# Contacts of an antibody Fv with a dioxygenase-like lyase family enzyme

The target was a bacterial catechol 2,3-dioxygenase-like lactoylglutathione lyase family enzyme: MFSHVQLGARDLSRMIRFYDDVLAELGLKRAANVDDIAGVIWKKAGQRWPQFVVNVPYNGLPATWGNGCQISFAAVSPDAVASAWSVALACGGYDEGEPGIRPLYNEDFYSAYCRDPEGNKLSFVFAGGLSDSFKGI

The binder was an antibody Fv with two chains, VH and VL; the starting design was: VH: QVQLQQPGAELVKPGASVKLSCKASGYTSTNIFIHWVKQRPGRGLEWIGRIQPKFDYTAYNEKFKSKATLQVDKPSSTAYMQLSSLTSEDSAVYYCARQDLVKTPGMEYWGQGTTLTVSS VL: QAVVTQESALTTSPGETVTLTCRSSTGAVTTGNSANWVQEKPDHLFTGLIGGTSNRLPGVPARFSGSLIGDKAALTITGGQTEDEAIYFCALYYNNVWVFGGGTKLTVL

Folding the sequences together gives this model.
Amino acid sequence: MFSHVQLGARDLSRMIRFYDDVLAELGLKRAANVDDIAGVIWKKAGQRWPQFVVNVPYNGLPATWGNGCQISFAAVSPDAVASAWSVALACGGYDEGEPGIRPLYNEDFYSAYCRDPEGNKLSFVFAGGLSDSFKGI
Amino acid sequence: QVQLQQPGAELVKPGASVKLSCKASGYTSTNIFIHWVKQRPGRGLEWIGRIQPKFDYTAYNEKFKSKATLQVDKPSSTAYMQLSSLTSEDSAVYYCARQDLVKTPGMEYWGQGTTLTVSS
Amino acid sequence: QAVVTQESALTTSPGETVTLTCRSSTGAVTTGNSANWVQEKPDHLFTGLIGGTSNRLPGVPARFSGSLIGDKAALTITGGQTEDEAIYFCALYYNNVWVFGGGTKLTVL
């Protein structure tokens, strides 16, 4: 569906450290040999796409977070959801909803919510047997 | 069965420090919080803070930041709370409680509490 | 800091339904406050009943249920028993911090 998702950072170094630790809990690693962008790419090993990108905004203005925006990362298990959320809070993120089942979406929809250090809203999601038929939503 | 074992009582003098223990048994989960709660007669419950042993993550109620330090000894599955510079205001029953972030999103299991008495 | 308010005391009878409430000073209670309900019986015996607003914890009788009612979290005991006489505390989560209510003493006559 997506080739990549990209965020701008005001403090690139801090944002890289945050995402390195958080995304490691989701099995995502920094791509090698990325010299031509003012930023960093994370992906699954052995896959080129999809990618998560953090860089300096192209227009040279300070990055901002958008109200109503959320980036949701897939997790392989409920434990991965809980770990990513916990690491995010330990690394300077802000809590927006602790791990738990969200029955409004589906009985097996397990998620947690936070903001990164610059206010961008994130979620971590496990939906065992996730299908095209999210029929409750 | 998850059980949290706490000593029944501690008697200490003003100005000293004390280290209260909470030994867990019957579990192997890694995504848990151990909470600490203070109860004084007629004053209800006060949340002190929590520790997640897996990531060395702690969070404190602002009121207790300079009073309490939370630690875990992973080999013994024992959580500790150190209280410093004790005064009579620290005399209370102190509970630990376990939250499993994955299975049960609540403070499900409680220790029986340690009665701390600070007296000269 | 947020203040969490509960009824100080309620009286019910065996077989009746009673609802305890939990109010936040910051506004309406939401699922984001992850309401917890804890029972204290004599000799400081604490047992978790409900976590995450409505999740009944293992071993808790089905007569206990948690919900949001209006602007408050609520614990409902459907068909109360004499052994349900206890003090009930709620706790609300506020971004990394838990705050307990003052507790409700439930008397079953």
């Amino acid at each position: 569906m997506f080739s990549h998702v990209q965020l701008g950072a005001r403090d690139l170094s801090r944002m890289i450290r945050f995402y390195d630790d958080v995304l490691a809990e989701l099995g995502l690693k920094r791509a090698a040999n990325v010299d031509d962008i003012a930023g960093v790419i994370w992906k699954k090993a052995g896959q080129r796409w999809p990618q998560f990108v953090v860089n300096v905004p192209y227009n040279g203005l300070p990055a901002t977070w958008g109200n109503g925006c959320q980036i949701s990362f897939a997790a392989v298990s409920p434990d991965a959801v809980a770990s990513a959320w916990s690491v995010a809070l330990a690394c300077g993120g802000y809590d927006e909803g602790e791990p738990g089942i969200r029955p409004l979406y589906n009985e097996d929809f397990y998620s947690a919510y936070c903001r990164d250090p610059e206010g961008n809203k994130l979620s971590f999601v496990f939906a065992g047997g996730l299908s095209d038929s999210f029929k409750g939503i | 069965q998850v059980q949290l074992q706490q000593p029944g009582a501690e008697l200490v003098k003003p100005g000293a420090s004390v280290k209260l223990s909470c030994k867990a048994s019957g579990y192997t989960s890694t995504n848990i919080f151990i909470h600490w709660v203070k109860q004084r007669p007629g004053r209800g419950l006060e949340w002190i803070g929590r520790i997640q042993p897996k990531f060395d993550y702690t969070a404190y109620n602002e009121k207790f930041k300079s009073k309490a330090t939370l630690q875990v000894d992973k080999p013994s599955s024992t959580a500790y709370m150190q209280l410093s510079s004790l005064t009579s205001e620290d005399s209370a029953v102190y509970y630990c409680a376990r939250q499993d972030l994955v299975k049960t999103p609540g403070m499900e299991y409680w220790g029986q509490g340690t009665t701390l008495t600070v007296s000269s | 800091q947020a203040v969490v308010t509960q009824e100080s005391a309620l009286t019910t009878s065996p077989g009746e339904t009673v609802t305890l409430t939990c109010r936040s000073s910051t506004g309406a209670v939401t699922t984001g406050n992850s309401a917890n309900w804890v029972q204290e019986k004599p000799d400081h015996l604490f047992t978790g009943l409900i976590g995450g607003t409505s999740n009944r914890l293992p071993g808790v009788p089905a007569r206990f249920s948690g919900s949001l009612i209006g602007d408050k979290a609520a614990l409902t005991i459907t068909g109360g028993q004499t052994e349900d006489e206890a003090i009930y505390f709620c706790a609300l989560y506020y971004n990394n911090v838990w705050v307990f209510g003052g507790g409700t003493k439930l008397t079953v006559l």

All structures and binding outcomes given here were computed by models, and none was measured. Residues are numbered sequentially along each chain as shown. Each variant was compared with the best design up to that point, called the parent sequence, which at first was the starting design.

## The site

The binder covered a target helix running from P78 to A90, the neighboring strand residues Y94 to G97, and a loop from E98 to P103. The surface was mixed. W85, V87, L89 and A90 offered apolar area, S83 and S86 offered hydroxyl groups, and D79, D95 and E98 carried negative charge. In the starting model, VH supplied most of the contacts with the helix, while Y93 of VL sat against D95.

## Aromatic positions facing W85, L89 and D95

The first variant carried F33->Y in VH. It was predicted to bind much more weakly than the parent sequence, which was kept. F33, in CDR-H1, had rested its ring against the target's W85. The model did not place Y33 reliably, so no new contact could be read. The added hydroxyl probably suited this apolar contact poorly.

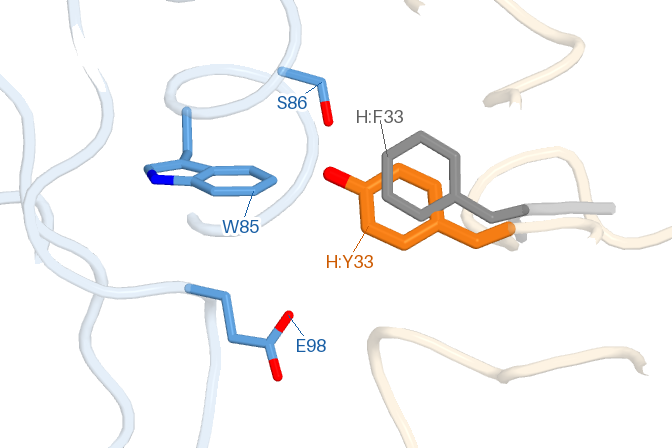
VH F33->Y near target residues W85, S86 and E98, with the old side chain in gray, the new one in orange and the target in blue. In every panel, a dashed line is a polar contact in that particular model; the text counts only contacts that most of the models share.

The next variant combined Y57->A in VH + Y93->F in VL. Its predicted binding was much weaker, and the parent sequence stood. Y57, in CDR-H2, had packed against L89 and A90 of the target; Y93, in CDR-L3, had packed against D95 and hydrogen-bonded to it. Neither replacement was positioned with confidence. Alanine removed a large ring and phenylalanine a hydroxyl, and either loss may have mattered; the pair does not show which.

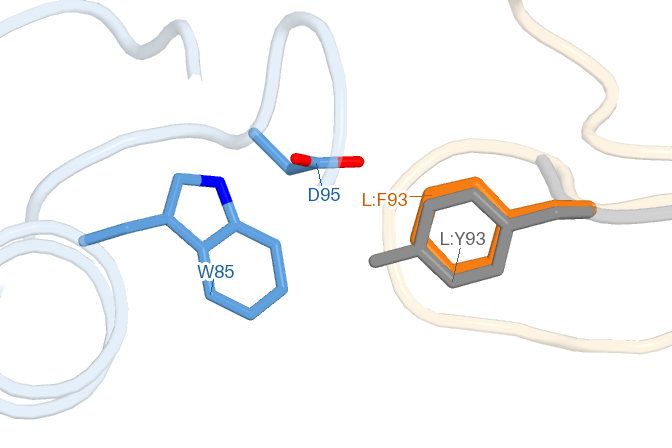
VL Y93->F laid onto the earlier design's pose, with target residues W85 and D95.

Y93->G in VL was then made alone. This variant was predicted to bind more tightly, and it became the parent sequence. Glycine made no lasting contact with the target, so both the packing and the hydrogen bond to D95 were gone. Elsewhere, Y57 of VH exchanged its contact with L89 for contacts with S86 and V87, and S34 of VL came to pack on E98. A plausible reading is that the bulky tyrosine had hindered a better fit of its neighbors.

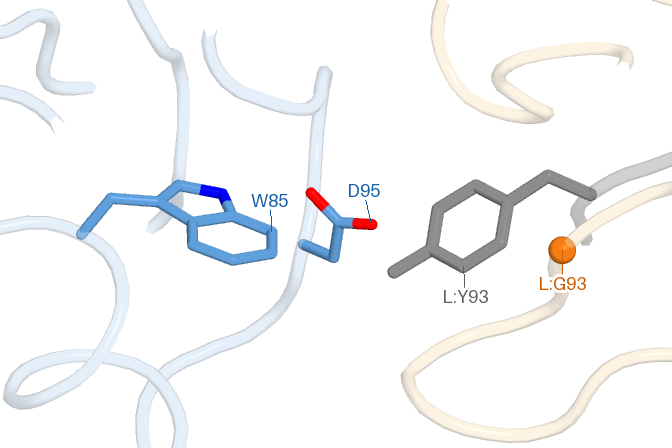
VL Y93->G beside target residues W85 and D95.

F33->Y in VH was tested again, now with G93 in VL. The variant was again predicted to bind much more weakly, so the parent sequence did not change. F33 had still been packed on W85, and Y33 once more lacked a dependable placement. The change at VL position 93 had not made the tyrosine hydroxyl acceptable, which fits the idea that this spot prefers a purely apolar ring.

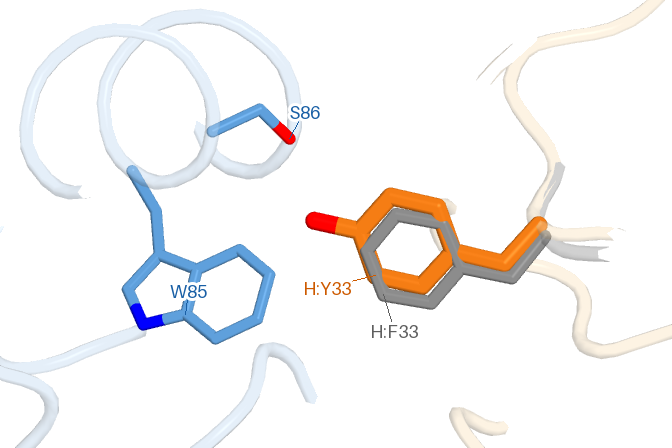
VH F33->Y laid onto the earlier design's pose, with target residues W85 and S86.

## Polar positions around D95, E98 and D79

N95->K in VL changed a CDR-L3 residue. Predicted binding became much weaker, and the parent sequence was retained. N95 had packed on Y94 and hydrogen-bonded to the backbone of D95. K95 kept the packing but lost the hydrogen bond. V102 of VH gained a backbone hydrogen bond to Y110, while Y57 of VH lost S86 and N96 of VL lost L89. The longer, charged lysine was probably a poor substitute for the compact amide.

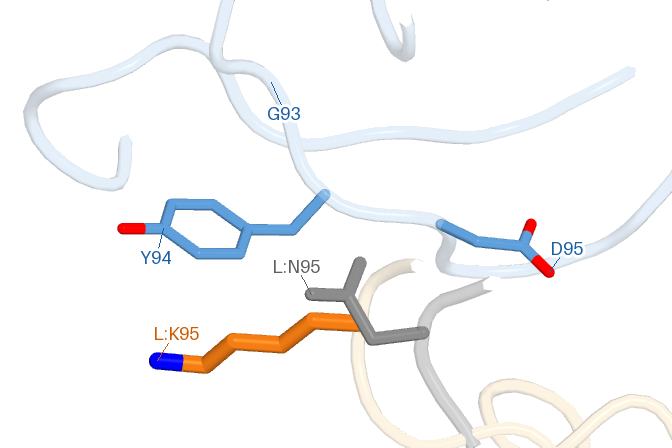
VL N95->K with target residues G93, Y94 and D95.

Q99->K in VH changed a CDR-H3 residue facing E98. The variant was predicted to bind about as tightly as the parent sequence, which was not replaced. Q99 had hydrogen-bonded to E98, and K99 formed a salt bridge with the same residue. Both side chains could satisfy the acid, which may be why little changed; the contacts do not explain why the added charge brought no gain.

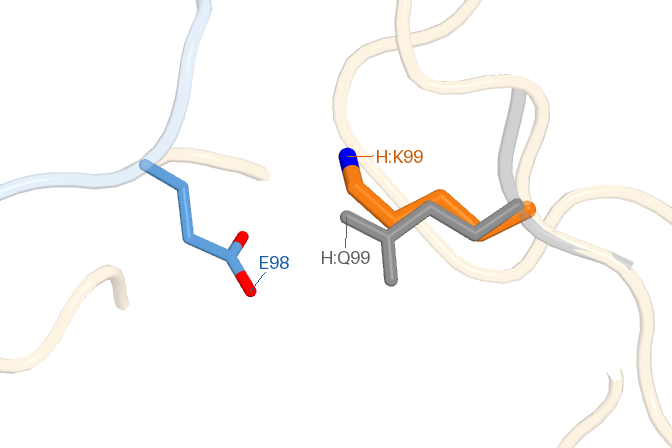
VH Q99->K opposite target residue E98.

In CDR-H1, N31->P was made in VH. The result was a prediction of much weaker binding, and the parent sequence remained. N31 had reached the start of the target helix, with hydrogen bonds to D79, to its backbone and to S83. P31 had no trustworthy position in the model. Proline has no polar side-chain group with which to replace those bonds, a likely part of the loss.

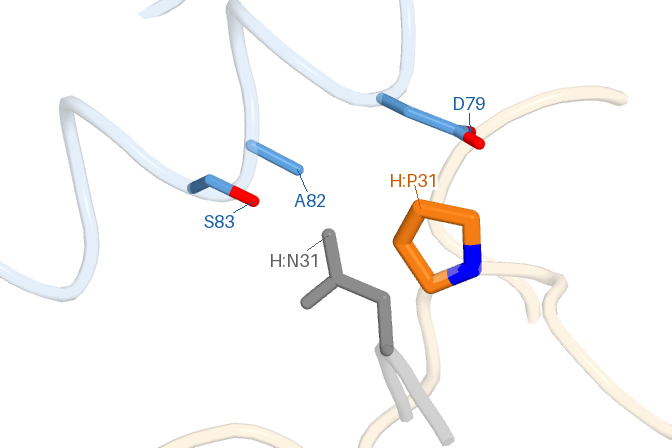
VH N31->P with target residues D79, A82 and S83.

K54->G in VH + G32->A in VL came together. The pair was predicted to bind much more weakly, leaving the parent sequence in place. K54, in CDR-H2, had formed a salt bridge with D79 and a hydrogen bond to S83; G54 made no stable contact. In CDR-L1, G32 had only grazed D95, E96 and G97, whereas A32 packed on E96. F55 of VH also lost E25, and Y57 exchanged S86 and V87 for L89. Loss of the lysine's charge probably contributed, but the two edits were not separated.

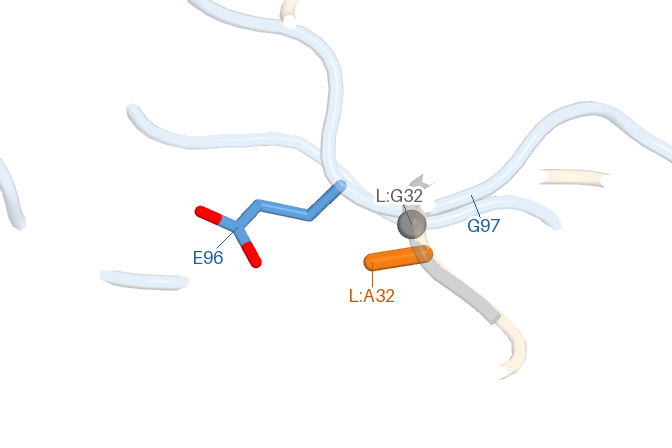
VL G32->A with target residues E96 and G97.

The following variant paired K54->D in VH + N55->S in VL. It too was predicted to bind much more weakly, and the parent sequence was unchanged. K54 had been held by D79 and S83, while N55, in CDR-L2, had made only slight contact with I101. The new residues could not be located with confidence. An aspartate at position 54 would be expected to repel D79, though the contribution of the serine remains unknown.

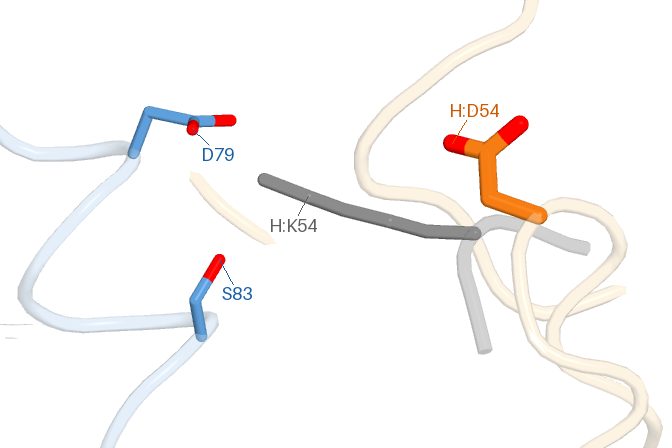
VH K54->D laid onto the earlier design's pose, with target residues D79 and S83.

## The CDR-L3 loop at D95 and E98

Two CDR-L3 edits, G93->S + W98->Y, were combined in VL. The variant was predicted to bind more tightly and became the new parent sequence. G93 had made no steady contact, and S93 touched D95 and E98 only lightly. W98 had packed on E98; Y98 hydrogen-bonded to it instead. N96 of VL gained packing on W85 and a backbone hydrogen bond to D95, and N55 of VL gained a hydrogen bond to the backbone of I101. Some VH contacts were lost: N31 with the backbone of D79, F55 with E25, and Y57 with V87. The tyrosine hydroxyl probably suited acidic E98, but the benefit cannot be divided between the two edits.

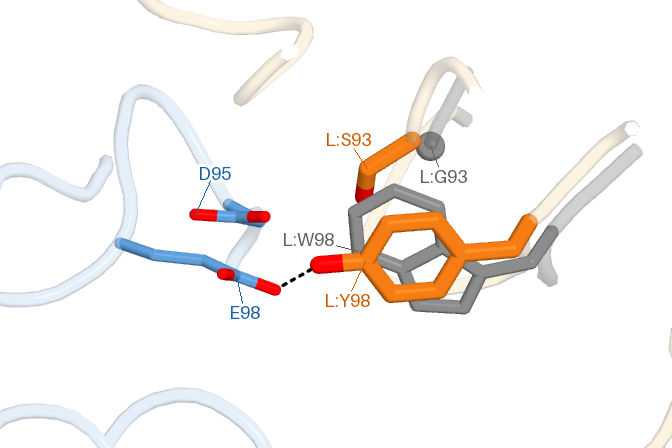
VL G93->S + W98->Y with target residues D95 and E98.

## CDR-H2 and CDR-H3 between S86 and Y110

F55->L in VH was made alone in CDR-H2. Much weaker binding was predicted, and the parent sequence was kept. F55 had packed on S83, S86 and V87; L55 kept S86 and V87 but lost S83. R50 of VH gained a salt bridge with E98, yet K54 lost its salt bridge with D79 and N96 of VL lost W85. Leucine is smaller than phenylalanine and has no ring, so it probably filled this surface less well.

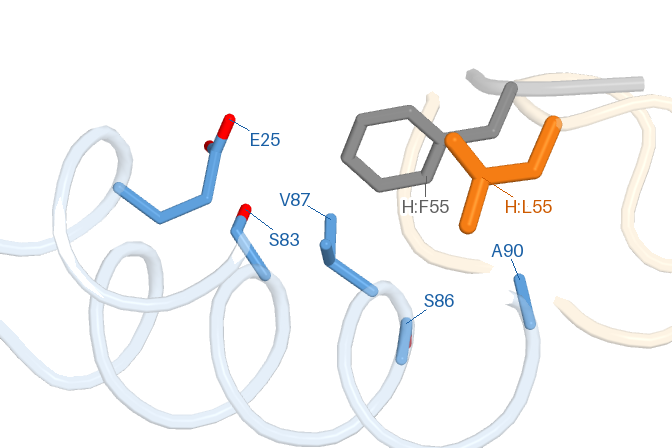
VH F55->L with target residues E25, S83, S86, V87 and A90.

L101->K in VH altered the middle of CDR-H3. The variant was predicted to bind much more weakly, and the parent sequence stayed. L101 had made a backbone hydrogen bond to Y110. K101 was not modelled in a reliable position. That bond did not involve the side chain, so it cannot alone explain the result; placing a charge where an apolar group had been is a possible cause.

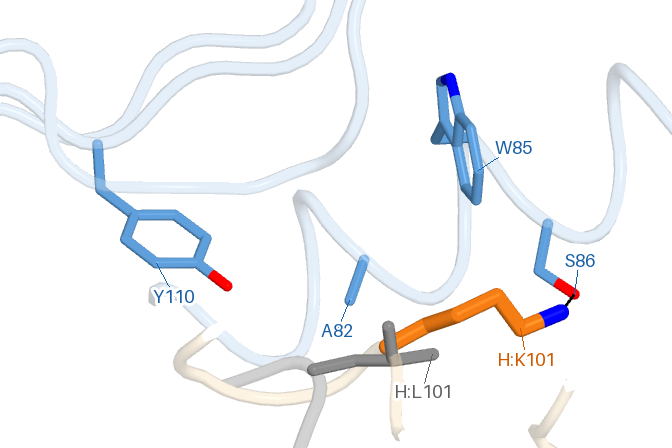
VH L101->K with target residues A82, W85, S86 and Y110.

L101->A + K103->G, both in VH, were made together. Their predicted binding was much weaker, and the parent sequence was not displaced. L101 had its backbone bond to Y110, and K103 had brushed the same target residue. Neither new residue settled into a dependable position. Both edits removed side-chain bulk, which may have left the loop less well supported, but their effects were not isolated.

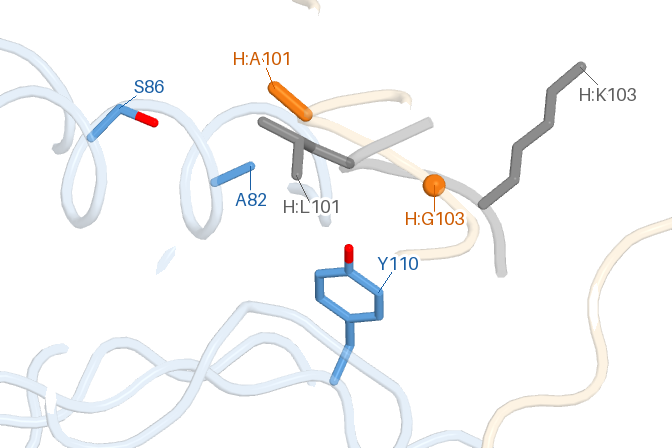
VH L101->A + K103->G with target residues A82, S86 and Y110.

F33->S + L101->I in VH joined CDR-H1 to CDR-H3. This variant was predicted to bind much more weakly than the parent sequence, which was retained. S33 lost the contact of F33 with W85. I101 kept the backbone bond to Y110 and also packed on P99. R50 gained a salt bridge with E98, but N31 lost its bonds to D79 and S83, and K54 lost its salt bridge with D79. The missing aromatic ring is a likely contributor, though the isoleucine's share is unresolved.

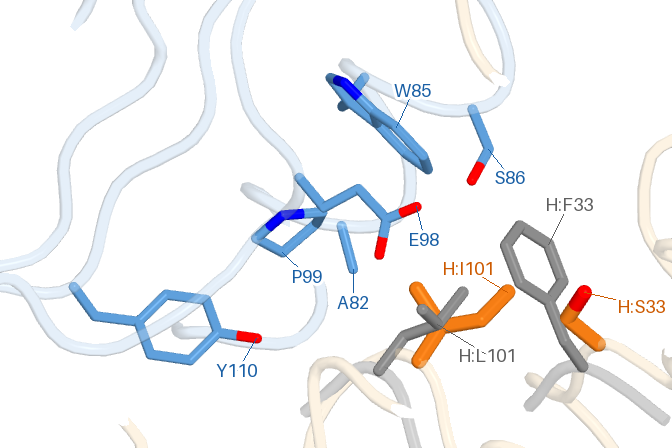
VH F33->S + L101->I with target residues A82, W85, S86, E98, P99 and Y110.

F55->Y + L101->P were next combined in VH. The model again predicted much weaker binding, with no change of parent sequence. F55 had covered S83, S86 and V87, and L101 had bonded to Y110 through its backbone. Neither replacement was placed confidently. Proline restricts the backbone and may have disturbed CDR-H3, but the tyrosine could also have been at fault.

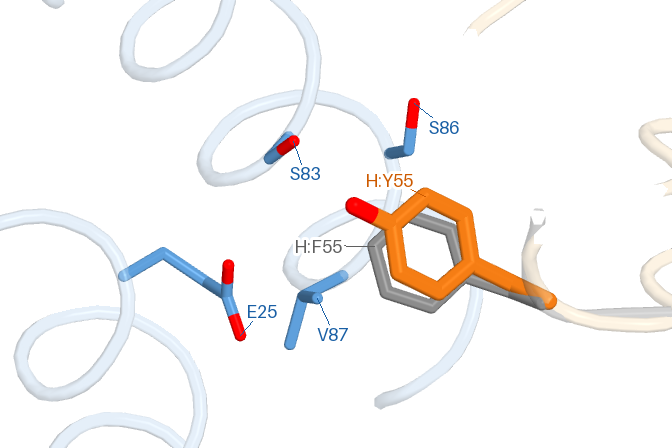
VH F55->Y laid onto the earlier design's pose, with target residues E25, S83, S86 and V87.

Q52->F in VH + T31->R in VL touched both chains. The variant was predicted to bind much more weakly, and the parent sequence held. Q52, in CDR-H2, had hydrogen-bonded to S86, while T31, in CDR-L1, had only skimmed G97. No secure position was found for either new side chain. Phenylalanine could not replace the glutamine's side-chain hydrogen bond, a probable cost, but the arginine was not tested separately.

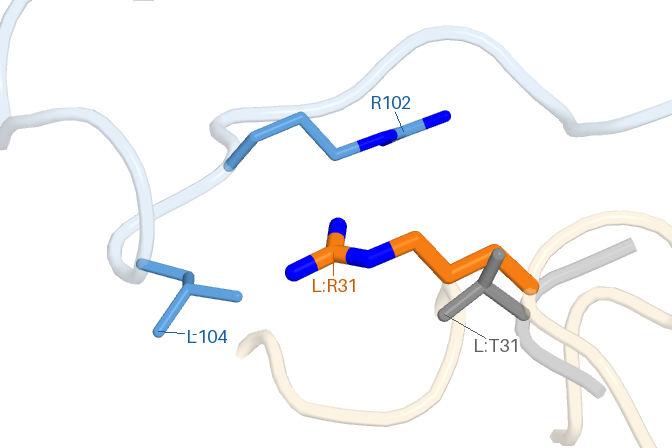
VL T31->R with target residues R102 and L104.

F55->Y + L101->I were then made in VH. Predicted binding was much weaker, and the parent sequence remained. Y55 hydrogen-bonded to E25 and packed on E25 and V87, but no longer covered S83 and S86. I101 packed on A82, W85 and P99. Elsewhere, P105 of VH lost G100, and N55 of VL lost its bond to the backbone of I101. The tyrosine hydroxyl may have favored E25 at the expense of the serines, though the two edits remained entangled.

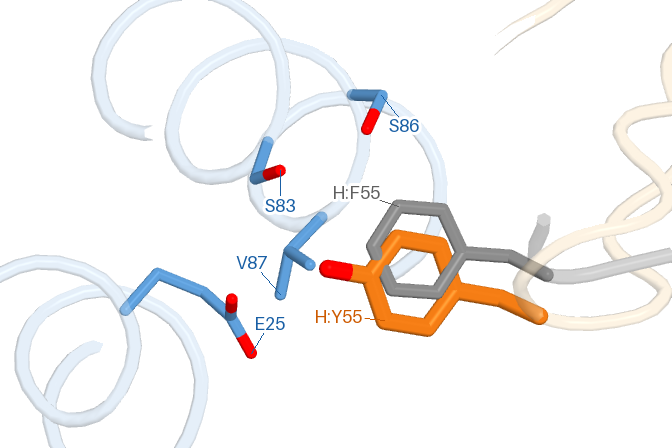
VH F55->Y with target residues E25, S83, S86 and V87.

## The complete interface

The overall best design carried Y93->S + W98->Y in VL relative to the start and was predicted to bind far more tightly than it: VH: QVQLQQPGAELVKPGASVKLSCKASGYTSTNIFIHWVKQRPGRGLEWIGRIQPKFDYTAYNEKFKSKATLQVDKPSSTAYMQLSSLTSEDSAVYYCARQDLVKTPGMEYWGQGTTLTVSS VL: QAVVTQESALTTSPGETVTLTCRSSTGAVTTGNSANWVQEKPDHLFTGLIGGTSNRLPGVPARFSGSLIGDKAALTITGGQTEDEAIYFCALSYNNVYVFGGGTKLTVL

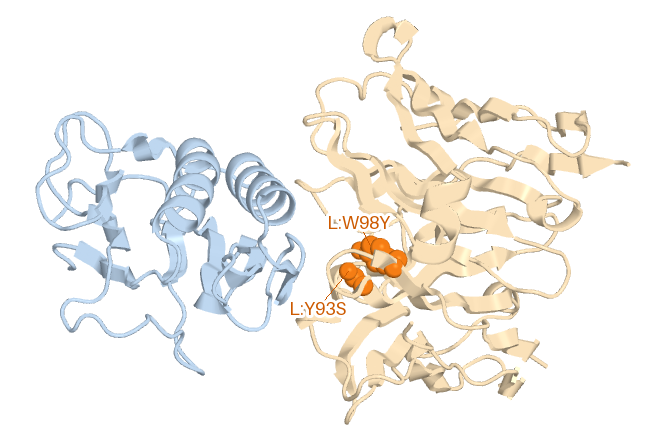
The whole final complex, with the target in pale blue, the binder in pale orange and the side chains that differ from the start as orange spheres.

## What this site asks of a binder

The predictions favored an apolar aromatic ring at VH position 33, against W85. Tyrosine fell short there twice, and serine did so alongside another edit. Position 55 favored phenylalanine over S83, S86 and V87: leucine alone was worse, and tyrosine was worse in two combinations.

Around this apolar center, the polar side chains had specific partners. The predictions favored N31 near D79 and S83, and lysine at position 54 facing D79, although both replacements of K54 came with a second edit. Position 99 accepted glutamine or lysine opposite E98. Q52 and Y57 appeared worth keeping, with less certainty, since each was changed only in a pair. At position 101, lysine alone was unfavorable, and alanine, isoleucine and proline all appeared in weaker combinations, so leucine remained the safest choice.

In VL, the predictions favored a small residue at position 93, asparagine at 95 to reach the backbone of D95, and probably tyrosine at 98 to meet E98. The serine at 93 and the tyrosine at 98 were never separated. The clearest things to avoid were a hydroxyl on the ring at W85, lysine at VL position 95, and the loss of the hydrogen-bonding side chain at VH position 31.